# Redesigning a minibinder against a Clostridium UPF0102 protein

The binder covers an exposed β-strand edge, with its neighboring helix and loops, on the Clostridium UPF0102 protein SAMN05444401_1383. Such an edge offers backbone hydrogen bonds to a partner strand.

Target sequence: MHSMKREVGNYGEKIAADYVEKMGYNILKKNFKCSAGEIDIVAFKNKVLCFIEVKSRYSSQYGLPREAITYFKKDRMIKSSNYFIHKHGLYDYYVRFDILEVIFNHNNSDFYIDYIKDAFRLF

Starting minibinder, 92 residues: MKKEKKEMPIDEIIEAVKSGKLKVKALILIQNRGDYPGSTRESVFENLTKEEALEVLENFRKEIKKLGYDRVLFYQDDNGYIEVKGIKKKKQ

This is the structural model for those sequences.
Amino acid sequence: MHSMKREVGNYGEKIAADYVEKMGYNILKKNFKCSAGEIDIVAFKNKVLCFIEVKSRYSSQYGLPREAITYFKKDRMIKSSNYFIHKHGLYDYYVRFDILEVIFNHNNSDFYIDYIKDAFRLF
Amino acid sequence: MKKEKKEMPIDEIIEAVKSGKLKVKALILIQNRGDYPGSTRESVFENLTKEEALEVLENFRKEIKKLGYDRVLFYQDDNGYIEVKGIKKKKQ
Repeated sequence: MHSMKREVGNYGEKIAADYVEKMGYNILKKNFKCSAGEIDIVAFKNKVLCFIEVKSRYSSQYGLPREAITYFKKDRMIKSSNYFIHKHGLYDYYVRFDILEVIFNHNNSDFYIDYIKDAFRLF
Repeated sequence: MKKEKKEMPIDEIIEAVKSGKLKVKALILIQNRGDYPGSTRESVFENLTKEEALEVLENFRKEIKKLGYDRVLFYQDDNGYIEVKGIKKKKQ
């Protein structure tokens, strides 16, 4: 049961990484982990340092509302991003938090990407 | 060579796909989420059949029509991606 969900997540993360590279981002780290939390992709483009949450799901019904990222997850991303910035001395960049969702079709191997840039603000 | 973005009715794009004058390899749909230019939603589709491209574009037309608009900015990049961005105002 749980192994199927993990395999979908891993595949979704590969798709997400390939897409952001294709769009000209430089990926600095994948699956960054620290005591405060984790970040799926850290990338930058045009002096913007992007901390990207990757989500994967199947869609049996088009048009379902996108779930808001929880306060708890937002807090962990912010704390983990601060640790990453301090660890690598990356102080002179604009910081952006993104959500990239990979949506798989139940009936075939097709998927599409919903990439929400600037999904939440630090304020 | 990079082509300029064109403002046009979304129906013109849909008809070009139906007639085969426009072949869609990959489609990027963009909507602004607010006044900040970096706050966007991009929906990206690859390996579309003609029928799938029409379905995606027709759904996007319905979405922008709910906001009172039927015009888009159209761009085709060097990689064969077709970009369609909803706009809030008529051609100037």

All structures and changes in binding here come from computation, not experiment.

Initially, the binder's third strand pairs with this edge: Thr40, Glu42 and Val44 make backbone hydrogen bonds with target Lys117, Tyr115 and Ile113. Binder Arg41, Glu42 and Glu46 form salt bridges with target Asp114, Lys117 and Lys22, respectively. Each trial modifies the incumbent, meaning the best design so far.

## Trial 1

Arg33Asp/Val44Thr ranks better and becomes the incumbent. Thr44 keeps valine's branched shape and its packing against target Tyr19, and adds a hydrogen bond to that tyrosine. Loop residue 33 lets go of target Ile116, Lys117 and Asp118, while binder Asp35 gains a salt bridge with target Arg66. Either substitution could be responsible.

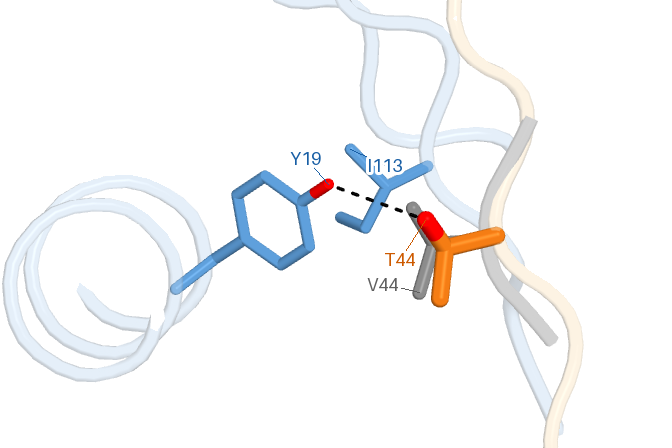
Val44Thr beside target Tyr19 and Ile113, with the old side chain gray, the new one orange and target residues blue. Only one of the repeated predictions is pictured each time, with dashes for its possible hydrogen bonds; the text counts only contacts that most of the models share.

## Trial 2

Ser39Tyr/Thr40Tyr/Ser43His/Thr44Leu ranks far worse, and the binder cannot be placed reliably. Every substitution adds bulk on or beside the pairing strand. Crowding is plausible, as is losing the hydrogen bonds from Ser43 to target Asp114 and from Thr44 to target Tyr19.

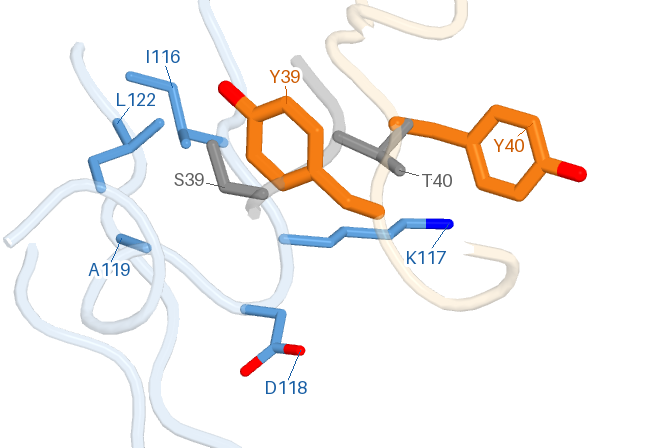
Ser39Tyr/Thr40Tyr near target Ile116, Lys117, Asp118 and Ala119.

## Trial 3

With Asp35Glu/Ser43Gly/Glu55Thr/Val56Leu, predicted binding is far weaker, and no dependable complex emerges. Glycine favors strands poorly and has no hydroxyl for target Asp114. The longer side chains at 35 and 56 might also upset their respective contacts with target Arg66 and Tyr62.

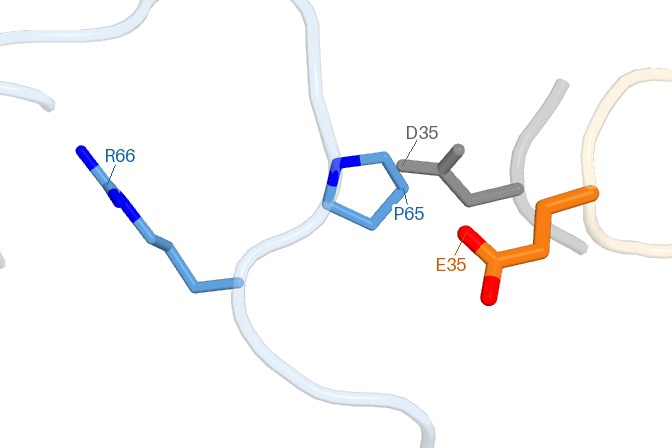
Asp35Glu near target Pro65 and Arg66.

## Trial 4

Tyr36Pro/Ser43Thr ranks better and is carried forward. Thr43 retains the hydrogen bond to target Asp114 and, with its extra methyl, packs against target Leu64 and Tyr112. Binder Glu52 also reaches target Tyr62. In the loop, Pro36 keeps target Ala119 but gives up Ala68, Ile99 and Ile116. Threonine looks the likelier contributor, though it is not tested alone.

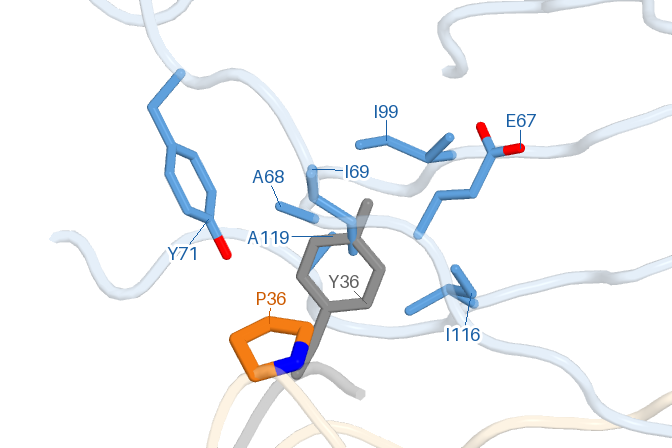
Tyr36Pro near target Ala68, Ile99, Ile116 and Ala119.

## Trial 5

Predicted binding is much weaker for Arg41Leu/Leu48Ser/Glu55Ile/Tyr81Lys, whose placement is uncertain. In the incumbent, Arg41 pairs with target Asp114, Glu55 hydrogen-bonds to the backbone of target Tyr62, and Tyr81 to target Lys22. Leucine and isoleucine cannot make such side-chain bonds, and Lys81 may repel the target lysine.

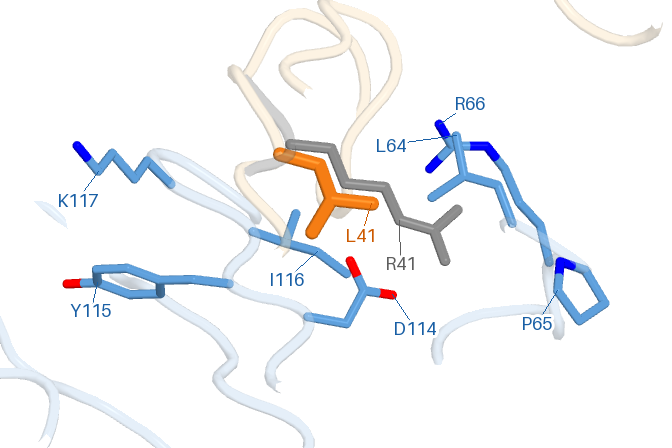
Arg41Leu laid onto the incumbent's pose, near target Arg66, Asp114 and Ile116.

## Trial 6

Arg41Glu/Glu46Asp/Glu55Asp/Tyr81Phe ranks far worse, without a trustworthy pose. Glu41 would put negative charge beside target Asp114. The shorter aspartates may fall short of target Lys22 and Tyr62, and Phe81 lacks a hydroxyl for that lysine.

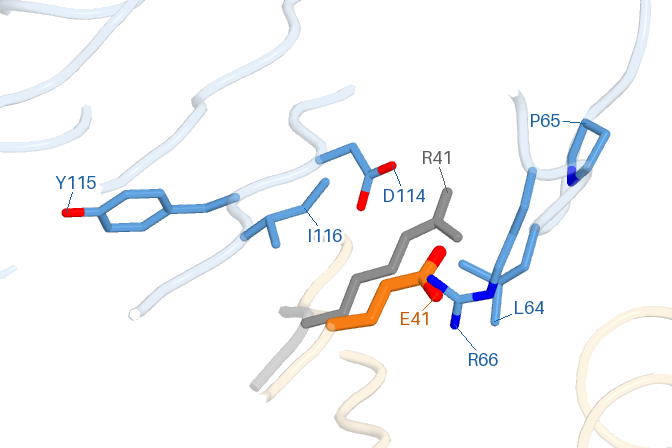
Arg41Glu overlaid on the incumbent's pose, near target Arg66 and Asp114.

## Trial 7

Val56Phe/Phe60Asn ranks worse. On the binder's second helix, residue 56 moves from target Tyr62 to Leu64, which residue 60 releases. Binder Glu52 and Asn59 also lose target Tyr62. New packing by binder Thr43 and Leu67 apparently fails to compensate for the looser hold on that tyrosine.

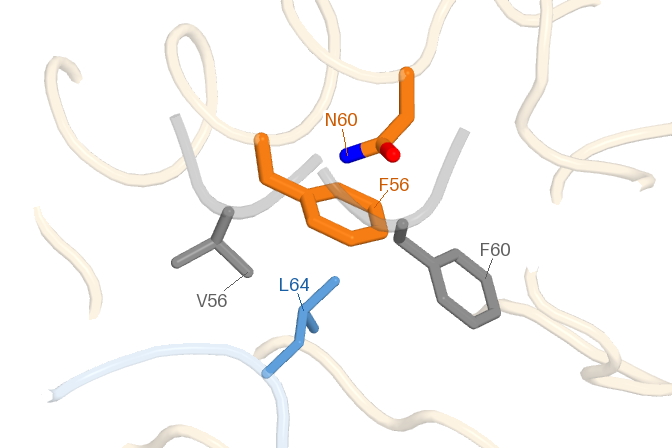
Val56Phe/Phe60Asn near target Leu64, with the old binder laid onto the new pose.

## Trial 8

Pro37Phe/Phe45Gln gives far weaker predicted binding. On the pairing strand, Phe45 packs against target Tyr62 and Tyr112, whereas Gln45 keeps only the latter. Binder Val56 and Asn59 lose target Tyr62 too, suggesting that the ring helps organize this patch. Phe37 merely grazes the target, and removing proline may loosen its loop.

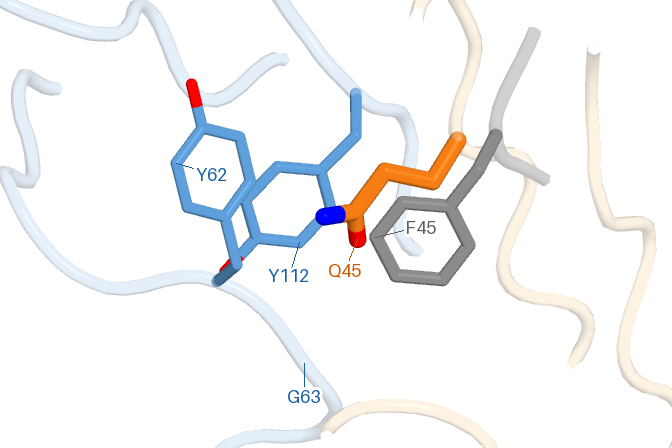
Phe45Gln near target Tyr62, Gly63 and Tyr112.

## Trial 9

Arg41Gln/Gln92Glu ranks far worse and has no reliable docking arrangement. Terminal residue 92 makes no lasting target contact in the incumbent, so suspicion falls on position 41. Glutamine is polar, but lacks arginine's reach and its charge for target Asp114.

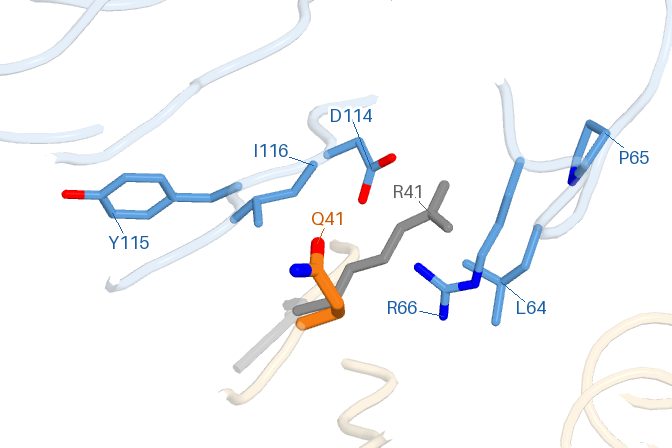
Arg41Gln laid onto the incumbent's pose, near target Arg66 and Asp114.

## Trial 10

For Arg41Glu/Glu52Val, predicted binding is far weaker and the complex is unresolved. Charge reversal beside target Asp114 is again a likely cause, although Val52 also replaces a side chain that rests against target Tyr62.

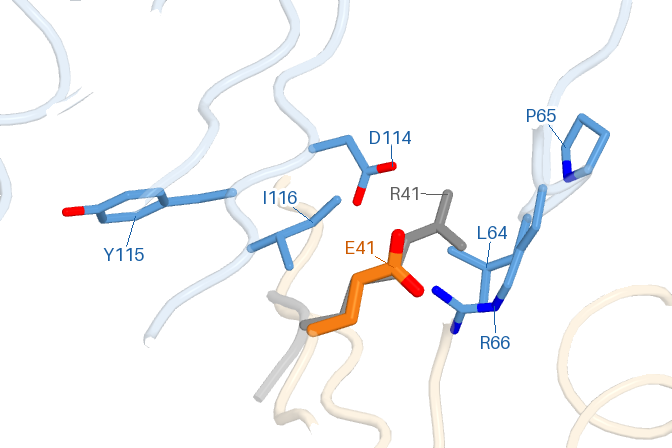
Arg41Glu superimposed on the incumbent's pose, near target Asp114 and Ile116.

## Trial 11

Ile28Lys/Asn32Pro/Gly34Pro/Pro36Tyr ranks better and takes over as incumbent. The pose shifts. Restored Tyr36 packs against target Ala68, Ile99, Ile116 and Ala119 and now hydrogen-bonds to the backbone of target Ile69, a setting suited to a ring with a polar tip. Binder Asp33 gains a salt bridge with target Arg66.

The new prolines make no persistent contact but may stiffen the loop, while Lys28 only brushes the target helix. Binder Arg41 loses its salt bridge with target Asp114 yet still packs there, so that bridge alone may not explain arginine's apparent value.

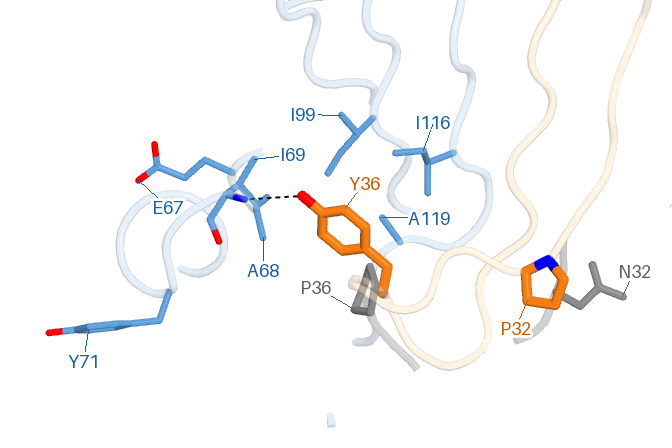
Pro36Tyr/Asn32Pro with target Ala68, Ile69, Ile99, Ile116 and Ala119.

## Trial 12

Thr40Ile/Arg41Phe ranks far worse, leaving the binding geometry in doubt. Thr40 bonds to target Lys117 through its backbone, which isoleucine could also do. The likelier problem is replacing flexible, charged Arg41, which lies across target Asp114 and Ile116, with a rigid nonpolar ring.

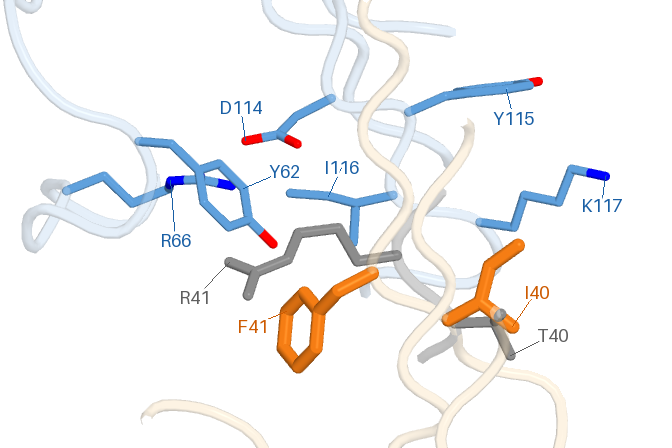
Thr40Ile/Arg41Phe laid onto the incumbent's pose, near target Asp114, Ile116 and Lys117.

## Trial 13

Leu29Tyr/Arg41His/Asn59Asp/Phe60Trp makes predicted binding far weaker, with no credible pose. Histidine is shorter than arginine and mostly neutral. The other substitutions add bulk or charge around target Tyr62, so either region could be at fault.

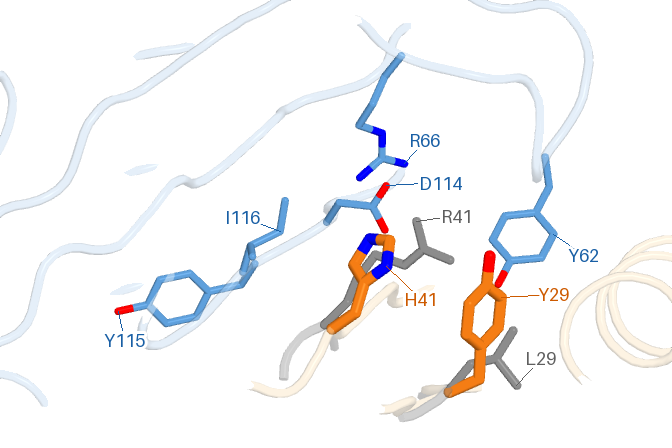
Arg41His/Leu29Tyr overlaid on the incumbent's pose, near target Tyr62, Asp114 and Ile116.

## Trial 14

Lys5Phe/Glu52Lys/Arg61Lys/Lys91Glu ranks better, and all four substitutions are kept. None of these positions touches the target consistently before or after, so the contacts do not explain the gain.

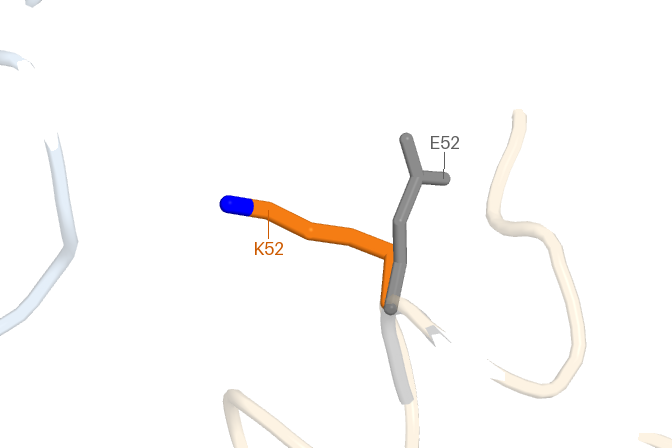
Glu52Lys, with no target residue close enough to draw.

## Trial 15

Predicted binding is weaker with Asp35Tyr/Gln76Ala. Tyr35 packs against target Arg66, which Asp35 only skims, while position 76 has no stable target contact either way. Losing negative charge near that arginine may outweigh the packing, or Ala76 may affect the binder's own sheet.

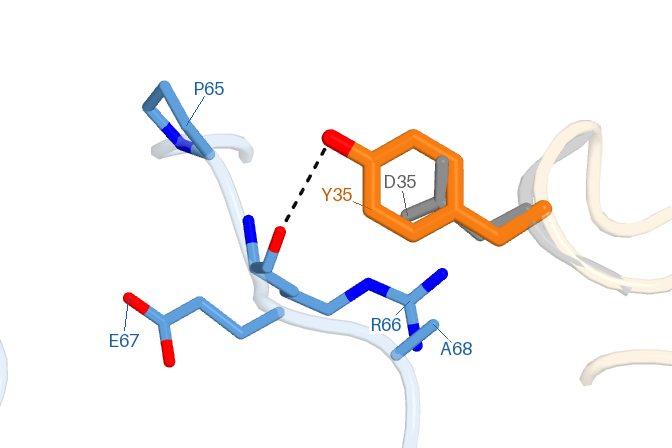
Asp35Tyr near target Pro65, Arg66, Glu67 and Ala68.

## Trial 16

Leu29Tyr/Asp33Ile/Tyr36Ile/Thr43Val ranks far worse, and the pose moves. Residue 29 leaves target Tyr62, Ile33 cannot form the salt bridge with target Arg66, and Ile36 loses nearly all of tyrosine's contacts. Val43 still packs but loses the hydrogen bond to target Asp114. These losses probably add up, despite a restored salt bridge from binder Arg41 to that aspartate.

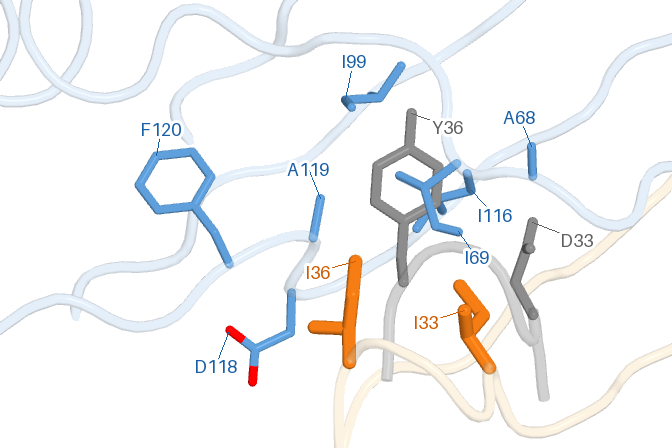
Tyr36Ile/Asp33Ile near target Ala68, Ile69, Ile99, Ile116 and Ala119.

## Trial 17

With Lys28Trp/Glu42Trp/Glu46Tyr/Glu63Ile, predicted binding is far weaker. Both tryptophans pack against target Met23, Tyr46 against target Phe111, and Ile63 against target Tyr62. Gone are the salt bridges from Glu42 and Glu46 to target Lys117 and Lys22, and Glu63's hydrogen bond to target Tyr62. Hydrophobic contact seems a poor exchange for these polar pairings.

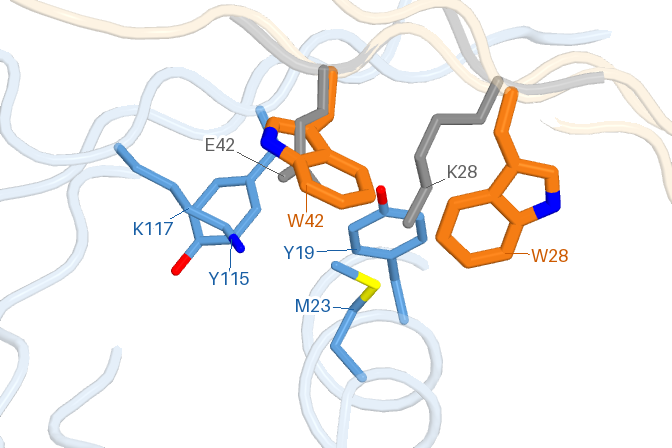
Glu42Trp/Lys28Trp near target Tyr19, Met23, Tyr115 and Lys117.

## The best design and what the target wants

The trial 14 design is best overall and ranks far better than the start, with a confidently predicted interface. It carries Lys5Phe/Ile28Lys/Asn32Pro/Arg33Asp/Gly34Pro/Ser43Thr/Val44Thr/Glu52Lys/Arg61Lys/Lys91Glu.

Final sequence: MKKEFKEMPIDEIIEAVKSGKLKVKALKLIQPDPDYPGSTRETTFENLTKEKALEVLENFKKEIKKLGYDRVLFYQDDNGYIEVKGIKKKEQ

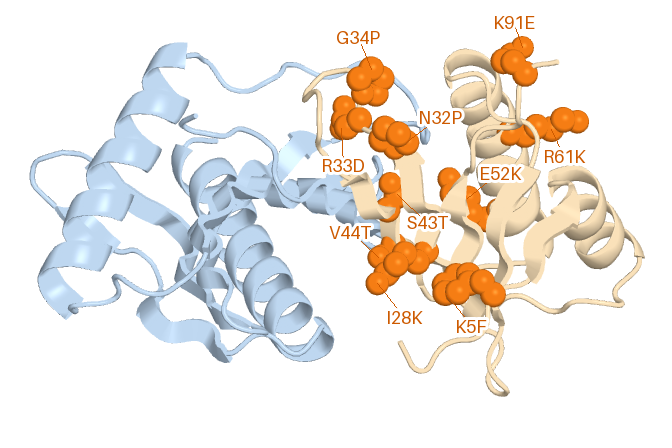
The final complex, with the target pale blue, the binder pale orange and side chains that differ from the start as orange spheres.

The predictions favor a binder strand paired with the target's edge through positions 40, 42 and 44. Along it, they favor arginine at 41, threonines at 43 and 44 for target Asp114 and Tyr19, and glutamates at 42 and 46 facing target lysines. On one flank, binder Phe45, Leu29, Val56, Asn59 and Glu63 surround target Tyr62 with packing and hydrogen bonds. In the binder's loop, Tyr36 suits the hydrophobic patch around target Ile99, and Asp33 complements target Arg66.

Because substitutions always come in groups, these individual preferences are inferences. The predictions disfavor designs that replace Arg41, crowd the pairing strand, loosen the hold on target Tyr62, or trade matched charges and hydrogen bonds for hydrophobic bulk.